# Fitting a minibinder to TonB

An arginine stands on a helix at the TonB binding site, its long side chain offering both a carbon stem to lean on and a positive charge to pair with. The target is the energy transducer TonB from Betaproteobacteria, and the binder is a 63-residue miniprotein. All structures and outcomes here are model predictions, so experiments might tell a different story.

Target sequence: MKTRIALCLAAAALAGCATQGDVGGDKTSAKAGRGEKSAARASGAITLEGYKRDVAQRISQNNSAKVYSGRPQALLRSVVVLRYVVDGRGNLVKSEIVRSNHDRETEAAALASLRNSAPFPQPATHLLRQGKLEISETWLFNNDGRFQLRTIAEPQMDG

Starting binder: QRFLENADSLSREELLEFARRLYSDFPNDPDDAPLAEIFFRYARGGTPEQIAQIIRIFEKFAQ

This is the structural model for those sequences.
Amino acid sequence: MKTRIALCLAAAALAGCATQGDVGGDKTSAKAGRGEKSAARASGAITLEGYKRDVAQRISQNNSAKVYSGRPQALLRSVVVLRYVVDGRGNLVKSEIVRSNHDRETEAAALASLRNSAPFPQPATHLLRQGKLEISETWLFNNDGRFQLRTIAEPQMDG
Amino acid sequence: QRFLENADSLSREELLEFARRLYSDFPNDPDDAPLAEIFFRYARGGTPEQIAQIIRIFEKFAQ
């Protein structure tokens, strides 16, 4: 038996039959897949600061294997500042490095972590200018190449 | 005072004071929050060697 890929079924087995508690009518219907294109992804944040937290959480969760947890430690290797644009549907429109200490490996990792996390939660309409929202975020990389975003790290740095 | 001259002879407190003075001149993008405080907070919990490393990263970042 050479094909061990069946191990991936573990994720499907927990489709929530036991954990939902109320299973009576909650059947995730595949027939509605197109109708849910972005409705479930709206951000509840009213402010830019709140929206930045939602996006930072999305990036961190989507890249959890490459994110360090807990308070930042004195293990800093690299700092990368990205500027990026999100549209009203949460799509990543563009991104660029604004400033860094010129570590090519972590620069590439920052850009990849941003791109692989799109689409983002939809920003509130009042945050948009001409249908777009520009965001600045800072990646703080440790010696082992894992990161935290400044939005996540900064509140934890209380002395 | 240049950090590279004698990091091994500086105490942890002397390195942090050097870092605070160095970071006070950190250029800020008007669209970014100042990063100098973040570099200092990263360094504050470190050993002398770790603080020295973070200072060197800051020097590269600030160029």
């Amino acid at each position: 038996m050479k094909t061990r890929i069946a191990l991936c079924l573990a994720a499907a087995a927990l489709a929530g039959c036991a954990t939902q508690g109320d299973v009576g009518g909650d059947k995730t219907s595949a027939k509605a897949g197109r109708g849910e294109k972005s409705a479930a992804r709206a951000s509840g944040a009213i402010t830019l600061e709140g929206y930045k937290r939602d996006v930072a959480q999305r990036i961190s969760q989507n890249n959890s294997a490459k994110v360090y947890s807990g308070r930042p430690q004195a293990l800093l290797r690299s700092v990368v500042v990205l500027r990026y644009v999100v549209d009203g549907r949460g799509n990543l429109v563009k991104s660029e490095i604004v400033r860094s200490n010129h570590d090519r490996e972590t620069e590439a990792a920052a850009l990849a972590s941003l791109r692989n996390s799109a689409p983002f939660p939809q920003p509130a309409t009042h945050l948009l200018r001409q249908g777009k929202l520009e965001i600045s975020e800072t990646w703080l990389f440790n010696n082992d190449g894992r990161f935290q975003l400044r939005t996540i790290a900064e509140p934890q740095m209380d002395g | 005072q240049r950090f590279l001259e004698n990091a091994d002879s500086l105490s942890r407190e002397e390195l942090l004071e050097f870092a605070r003075r160095l970071y006070s001149d950190f250029p800020n993008d008007p669209d970014d929050a100042p990063l100098a405080e973040i570099f200092f907070r990263y360094a504050r919990g470190g050993t002398p060697e770790q603080i020295a490393q973070i200072i060197r990263i800051f020097e590269k970042f600030a160029q």

The binder meets TonB mainly with its third and fourth helices. Each trial adds several mutations to the running best, which at first is the starting design.

## Trial 1

What happens with proline 27 to glutamate, aspartate 32 to asparagine, alanine 33 to phenylalanine and alanine 43 to valine?

Prediction: The effect is strongly negative, and the model cannot place the binder reliably. In the starting design, Ala33 of the third helix makes a backbone hydrogen bond to TonB's Arg150, while the other three positions touch little or nothing. A bulky ring might disturb that approach.

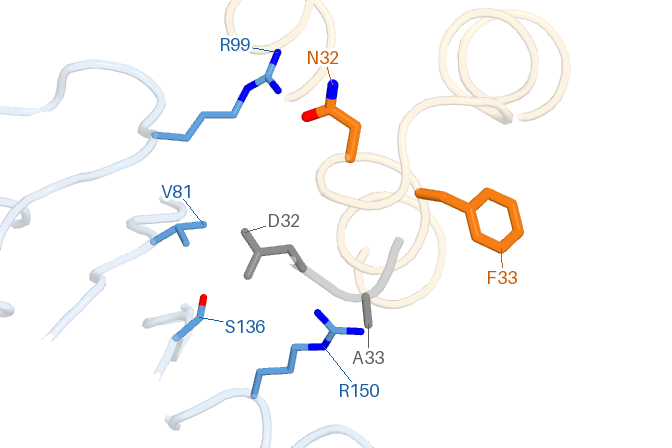
Aspartate 32 to asparagine and alanine 33 to phenylalanine, overlaid on the earlier pose near TonB's Ser136 and Arg150, with old side chains gray, new ones orange and target residues blue. Each close-up shows one of several predicted models, with close polar atoms joined by dashes; the text counts only contacts that most of the models share.

## Trial 2

What about aspartate 32 to leucine, arginine 44 to lysine, isoleucine 54 to valine and phenylalanine 61 to glutamate?

Prediction: The variant is far inferior by the score, with no trustworthy placement. The original Phe61, on the fourth helix, rests against TonB's Val79, Val81, Arg99, Ser100 and Asn101. Putting a charge against two valines is probably costly, though shortening Ile54 could also matter.

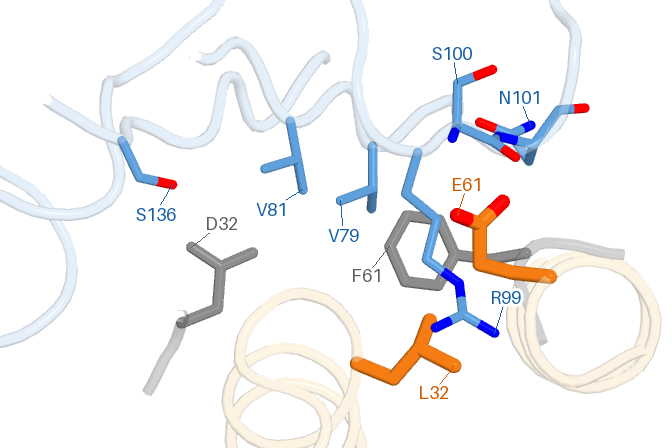
Phenylalanine 61 to glutamate and aspartate 32 to leucine, overlaid on the earlier pose near TonB's Val79, Val81, Arg99 and Ser136.

## Trial 3

How do aspartate 31 to glutamate, isoleucine 38 to serine and isoleucine 55 to valine fare?

Prediction: The effect is strongly negative, and the binding geometry is uncertain. Of the three original residues, only Ile38 in the third helix has steady contacts, with the target's Leu140, Arg150 and Met157. Serine offers less nonpolar surface, but the loss cannot be pinned on it.

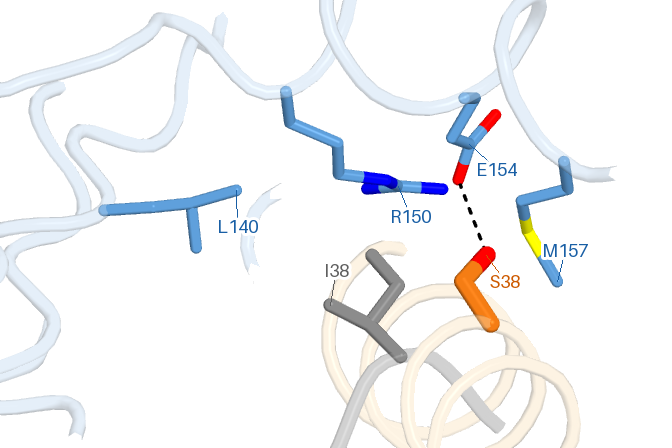
Isoleucine 38 to serine, with TonB's Leu140, Arg150, Glu154 and Met157.

## Trial 4

What follows from isoleucine 38 to tyrosine, alanine 43 to methionine and phenylalanine 61 to tyrosine?

Prediction: This design is far inferior by the score and finds no reliable arrangement. Two binder residues that lie against the target both grow. Tyr38 may crowd TonB's Leu140 and Arg150, and the hydroxyl of Tyr61 may lack room or a partner.

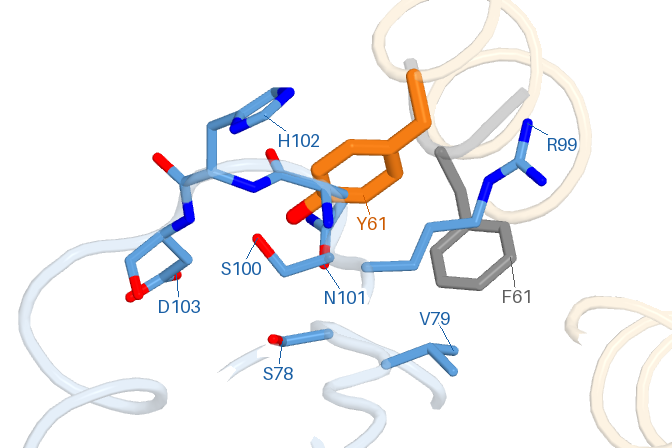
Phenylalanine 61 to tyrosine, overlaid on the earlier pose among TonB's Val79, Arg99, Ser100 and Asn101.

## Trial 5

What about isoleucine 38 to aspartate, arginine 44 to tyrosine, glutamine 53 to tryptophan and isoleucine 57 to glutamate?

Prediction: A large negative effect comes with an unresolved pose. The binder's Ile57, on the fourth helix, normally touches TonB's Leu76, Arg77 and Asn101. Both isoleucines become acids, which are expensive to shield from water and may suit these leucine-lined spots poorly.

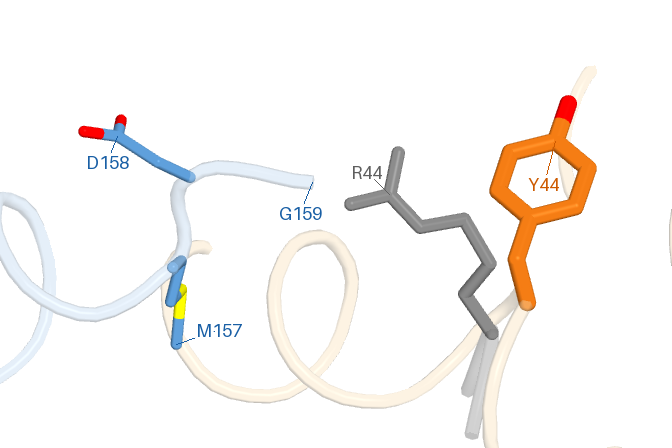
Arginine 44 to tyrosine, overlaid on the earlier pose beside TonB's Met157, Asp158 and Gly159.

## Trial 6

Where do proline 27 to histidine, alanine 33 to glutamate, phenylalanine 39 to tyrosine and glutamine 50 to serine lead?

Prediction: By the score the result is far inferior, and its docking is unreliable. The third helix's Phe39 normally covers the target's Leu76 and Val79, while Gln50 meets Ala74. A hydroxyl could be unwelcome on that oily patch, although any of the four mutations may contribute.

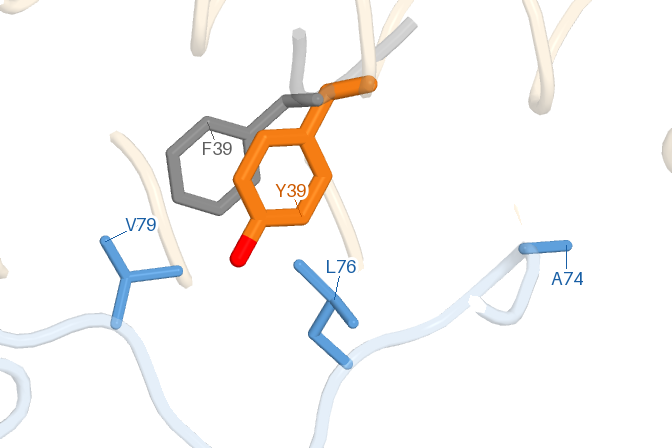
Phenylalanine 39 to tyrosine, beside TonB's Ala74, Leu76 and Val79.

## Trial 7

What do arginine 41 to glutamine, glutamine 50 to tyrosine and alanine 62 to tryptophan do?

Prediction: The effect is negative. The binder's Gln41 keeps the contact with TonB's Met157, and Tyr50 reaches Leu75 as well as Ala74. At the end of the fourth helix, however, Trp62 loses alanine's backbone hydrogen bond to the target's Arg99, which may outweigh the added contact.

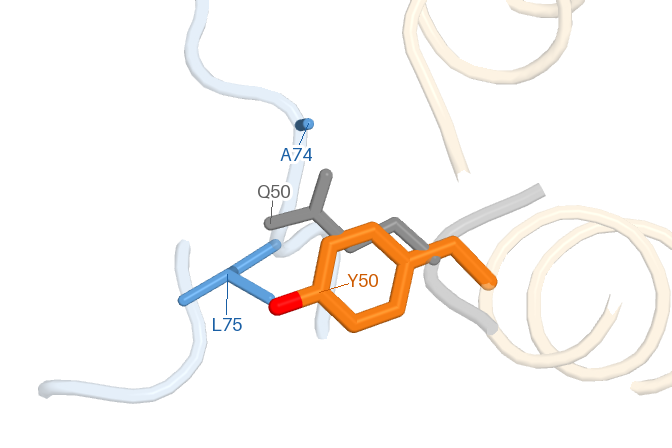
Glutamine 50 to tyrosine, next to TonB's Ala74 and Leu75.

## Trial 8

How does the binder take proline 27 to glutamine, phenylalanine 39 to aspartate and isoleucine 54 to tyrosine?

Prediction: It is far inferior by the score, with no dependable pose. Phe39 and Ile54 both originally touch the target's Leu76, from different helices. Swapping one for a charge and the other for a large ring plausibly spoils that shared nonpolar surface.

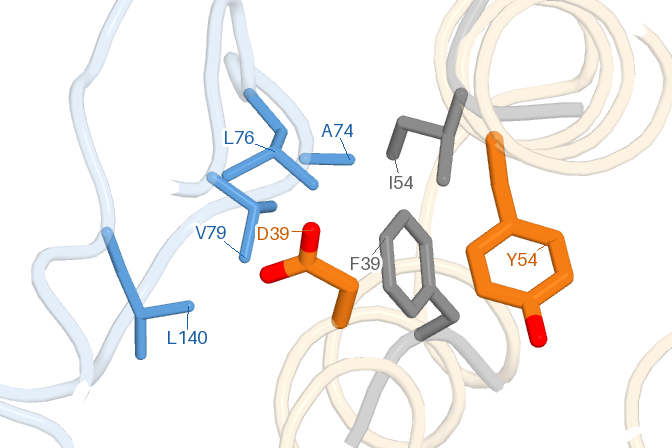
Phenylalanine 39 to aspartate and isoleucine 54 to tyrosine, overlaid on the earlier pose around TonB's Ala74, Leu76 and Val79.

## Trial 9

What comes of aspartate 32 to glutamate, leucine 35 to tyrosine, isoleucine 57 to methionine and lysine 60 to arginine?

Prediction: The effect is strongly negative, leaving the binder's placement in doubt. Beforehand, Leu35 leans on TonB's Arg150, and Ile57 and Lys60 on its Asn101. All four replacements reach farther than the originals, so crowding is one possible explanation.

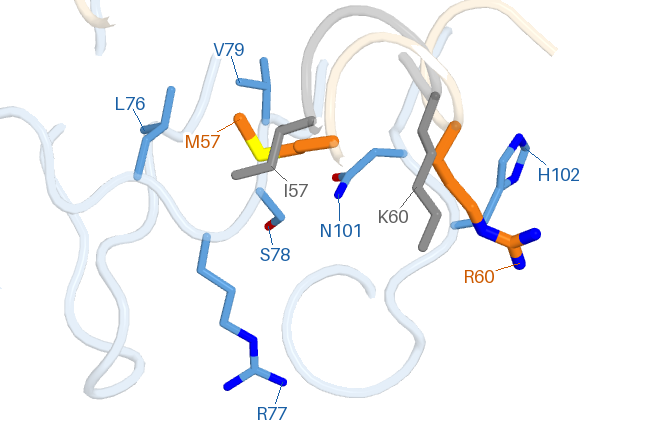
Isoleucine 57 to methionine and lysine 60 to arginine, near TonB's Leu76, Arg77 and Asn101.

## Trial 10

What about aspartate 29 to threonine, isoleucine 38 to alanine, arginine 44 to glutamate and lysine 60 to asparagine?

Prediction: The variant is inferior by the score. The binder's Asn60 gains a hydrogen bond to TonB's Asn101, but Ala38 only grazes the target's Arg150 and Glu154 and leaves Leu140. Nearby, the binder's Tyr42 loses its hydrogen bond to TonB's Tyr68. A looser third helix may be the cost.

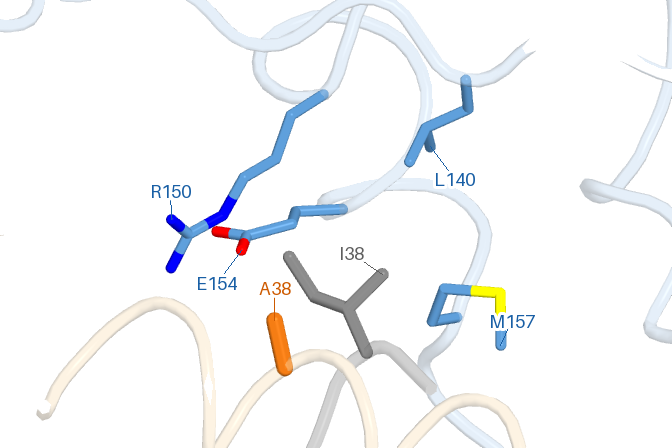
Isoleucine 38 to alanine, with TonB's Leu140, Arg150, Glu154 and Met157.

## Trial 11

What happens with leucine 10 to methionine, leucine 35 to isoleucine, glycine 45 to alanine and isoleucine 57 to valine?

Prediction: The effect is positive, and all four mutations enter the running best. The binder's Val57 keeps TonB's Arg77 and Asn101 but gives up Leu76, and Ile35 only brushes Arg150. Met10 makes no steady target contact. These thinner contacts do not explain the gain. Alanine favors helices more than glycine does, so Ala45 might steady the third helix.

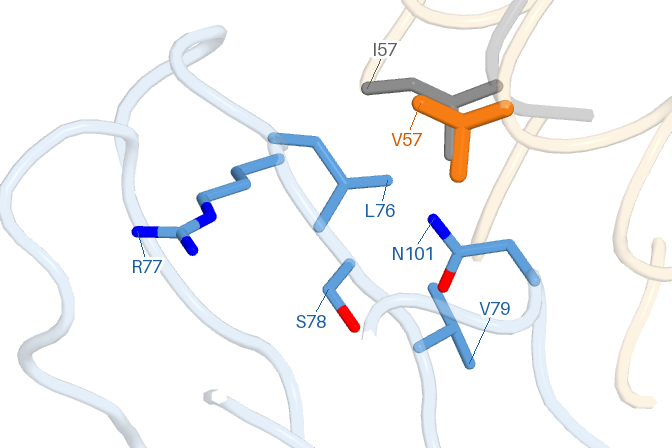
Isoleucine 57 to valine, beside TonB's Leu76, Arg77 and Asn101.

## Trial 12

How do phenylalanine 26 to tryptophan, aspartate 31 to glutamate, proline 34 to leucine and alanine 52 to valine fare?

Prediction: The design is superior by the score and becomes the running best with all four mutations. On the third helix, Glu31 forms a salt bridge to TonB's Arg150, where the shorter aspartate had no steady contact. The second helix's Trp26 retains the contact with the target's Arg99, Leu34 skims Arg150, and Val52 has no regular partner. The bridge may help, but Glu31 also appears in trial 3, so it is no guarantee.

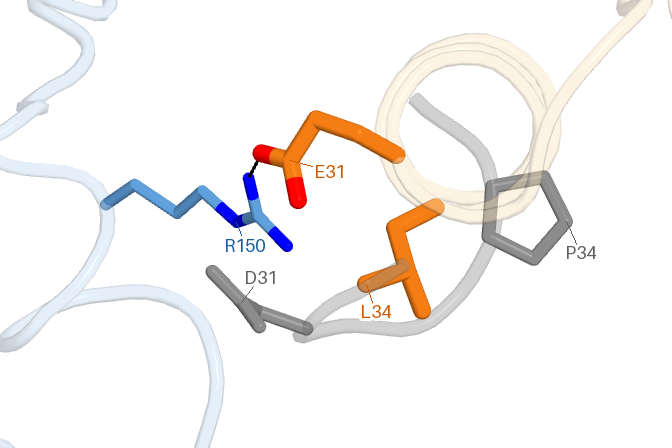
Aspartate 31 to glutamate and proline 34 to leucine by TonB's Arg150, with the old binder overlaid on the new pose.

## Trial 13

What follows from tryptophan 26 to histidine, tyrosine 42 to leucine, glycine 46 to glutamate and glutamine 63 to glutamate?

Prediction: There is a large negative effect, and no convincing pose emerges. In the running best, Tyr42 of the third helix touches TonB's Pro72, Gln73, Leu76, Leu140 and Met157 and hydrogen-bonds to Tyr68. Leucine lacks both the broad ring and the hydroxyl, making it a likely contributor.

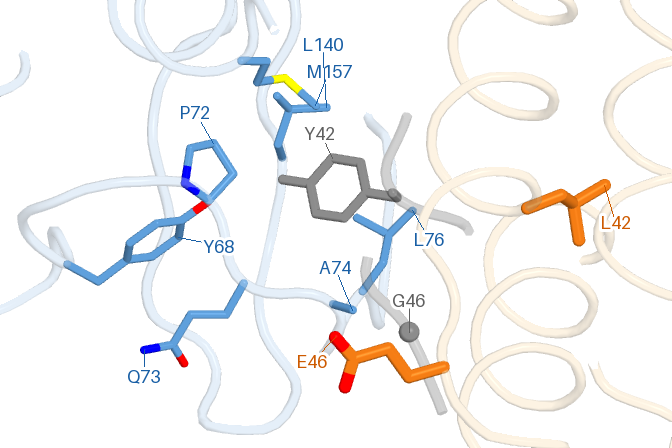
Tyrosine 42 to leucine and glycine 46 to glutamate, overlaid on the earlier pose near TonB's Tyr68, Pro72, Ala74 and Leu76.

## Trial 14

What about leucine 34 to aspartate, phenylalanine 39 to tyrosine, tyrosine 42 to asparagine and lysine 60 to serine?

Prediction: This one is far inferior by the score. The binder's Asp34 forms a salt bridge with TonB's Arg150 but sits close to the like-charged Glu154. Tyr39 keeps phenylalanine's contacts, and Ser60 hydrogen-bonds to the target's Asn101. Asn42, however, makes only glancing contact with the loop from Pro72 to Leu76. New polar bonds apparently cannot replace the ring's coverage.

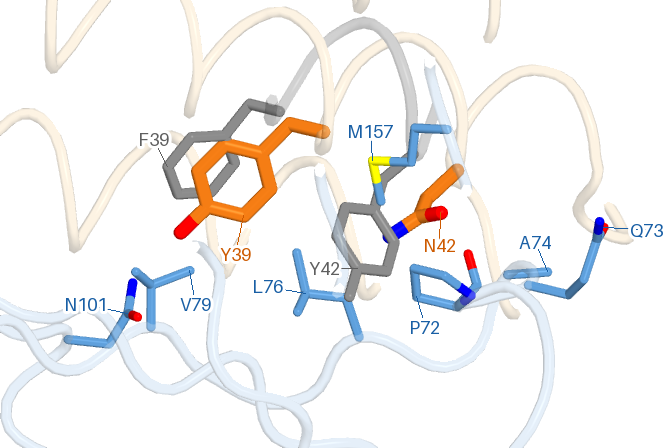
Tyrosine 42 to asparagine and phenylalanine 39 to tyrosine, near TonB's Pro72, Gln73, Leu76 and Val79.

## Trial 15

Where do arginine 41 to tryptophan, tyrosine 42 to leucine and phenylalanine 61 to leucine lead?

Prediction: The effect is strongly negative. The binder's Trp41 adds contacts with TonB's Arg71 and Pro72, but Leu42 retains only Pro72 and Leu76. Leu61 loses the target's Val81 and Asn101 and the backbone hydrogen bond to Arg99. Leucine seems too small for either ring's job, though the two losses cannot be separated.

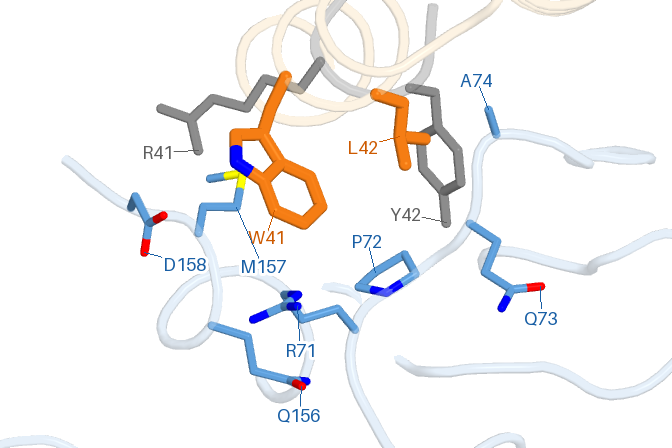
Tyrosine 42 to leucine and arginine 41 to tryptophan, beside TonB's Arg71, Pro72 and Met157.

## Trial 16

What do tryptophan 26 to isoleucine, glutamine 50 to tyrosine, glutamine 53 to leucine and isoleucine 54 to glutamate do?

Prediction: The design is far inferior by the score and cannot be positioned with confidence. In the running best, the fourth helix's Gln53 hydrogen-bonds to TonB's Asn143 and the backbone of Leu76, which a leucine side chain cannot do. Glu54 also puts a charge where isoleucine meets Leu76. Either could be responsible.

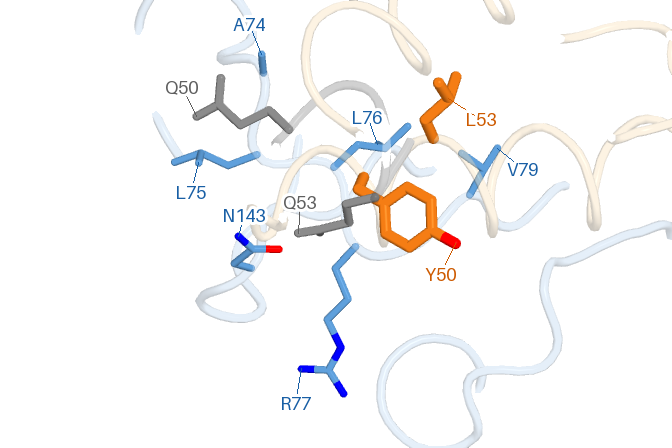
Glutamine 53 to leucine and glutamine 50 to tyrosine, overlaid on the earlier pose near TonB's Ala74, Leu76 and Asn143.

## Trial 17

What comes of leucine 34 to serine, phenylalanine 39 to tyrosine and phenylalanine 61 to methionine?

Prediction: The effect is negative. The binder's Ser34 hydrogen-bonds to TonB's Glu154, and Tyr39 shifts from Val79 toward Pro72 and Leu140. Met61 preserves phenylalanine's contacts except the one with the target's Val81. The binder's Ile38 also lifts off Leu140 and Arg150, suggesting a poorer fit across both helices.

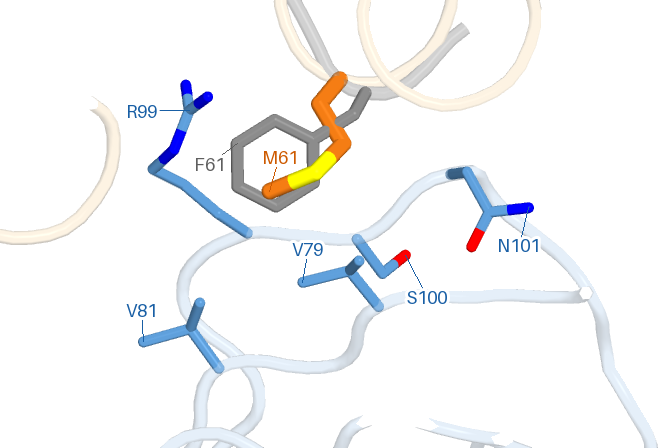
Phenylalanine 61 to methionine, among TonB's Val79, Val81, Arg99, Ser100 and Asn101.

## Trial 18

How do isoleucine 38 to serine, glutamate 59 to tyrosine and alanine 62 to valine fare?

Prediction: The variant is superior by the score, and all three mutations join the running best. The binder's Ser38 still touches TonB's Leu140 and trades its Arg150 contact for a hydrogen bond to Glu154. Arg41 moves from the target's Met157 to Pro72, and Glu31 loses its salt bridge. Tyr59 and Val62 touch little or nothing. The new hydrogen bond may help, but Ser38 also appears in trial 3, so its value probably depends on the surrounding sequence.

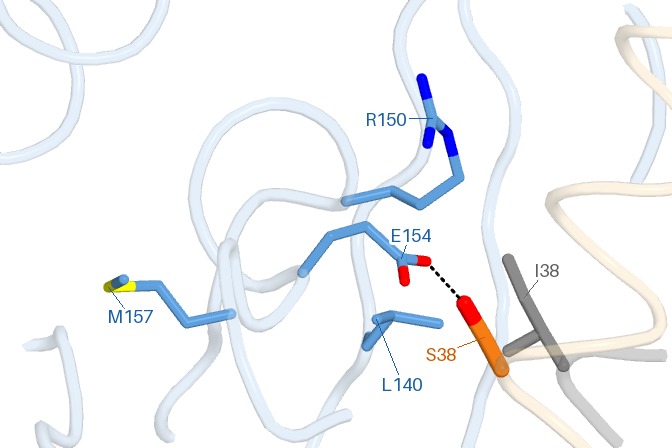
Isoleucine 38 to serine, with TonB's Leu140, Arg150, Glu154 and Met157.

## What TonB wants from a binder

The best design overall carries the mutations of trials 11, 12 and 18. It is far superior to the start by the score, and its interface is predicted with confidence.

Final binder: QRFLENADSMSREELLEFARRLYSDWPNDPEDALIAESFFRYARAGTPEQIVQIIRVFYKFVQ

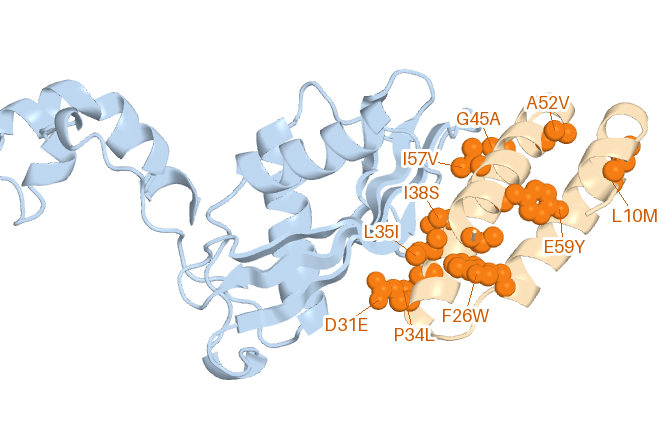
The whole final complex, with TonB pale blue, the binder pale orange and side chains that differ from the start as orange spheres.

The predictions favor three aromatic anchors on the binder. Phe39 covers TonB's Leu76 and Val79, Tyr42 spans Pro72, Gln73, Leu76 and Leu140, and Phe61 sits over Val79, Val81 and Arg99 through Asn101. Every trial that replaces one of them loses ground, although always alongside other mutations.

Around these rings, the predictions favor compact nonpolar side chains: Ile54 against the target's Leu76, and Val57 against Arg77 and Asn101. Near TonB's Glu154, polar partners can fit, with the binder's Ser38 making a hydrogen bond and Arg41 a salt bridge. The binder's Leu34 rests on the target's Arg150, while Glu31 ends up hydrogen-bonded to Ser136, so a salt bridge to that prominent arginine appears dispensable.

The predictions argue against acids at binder positions 38, 39, 54, 57 and 61, tyrosine at 35, 38 or 54, and trading an anchor ring for a few extra polar contacts.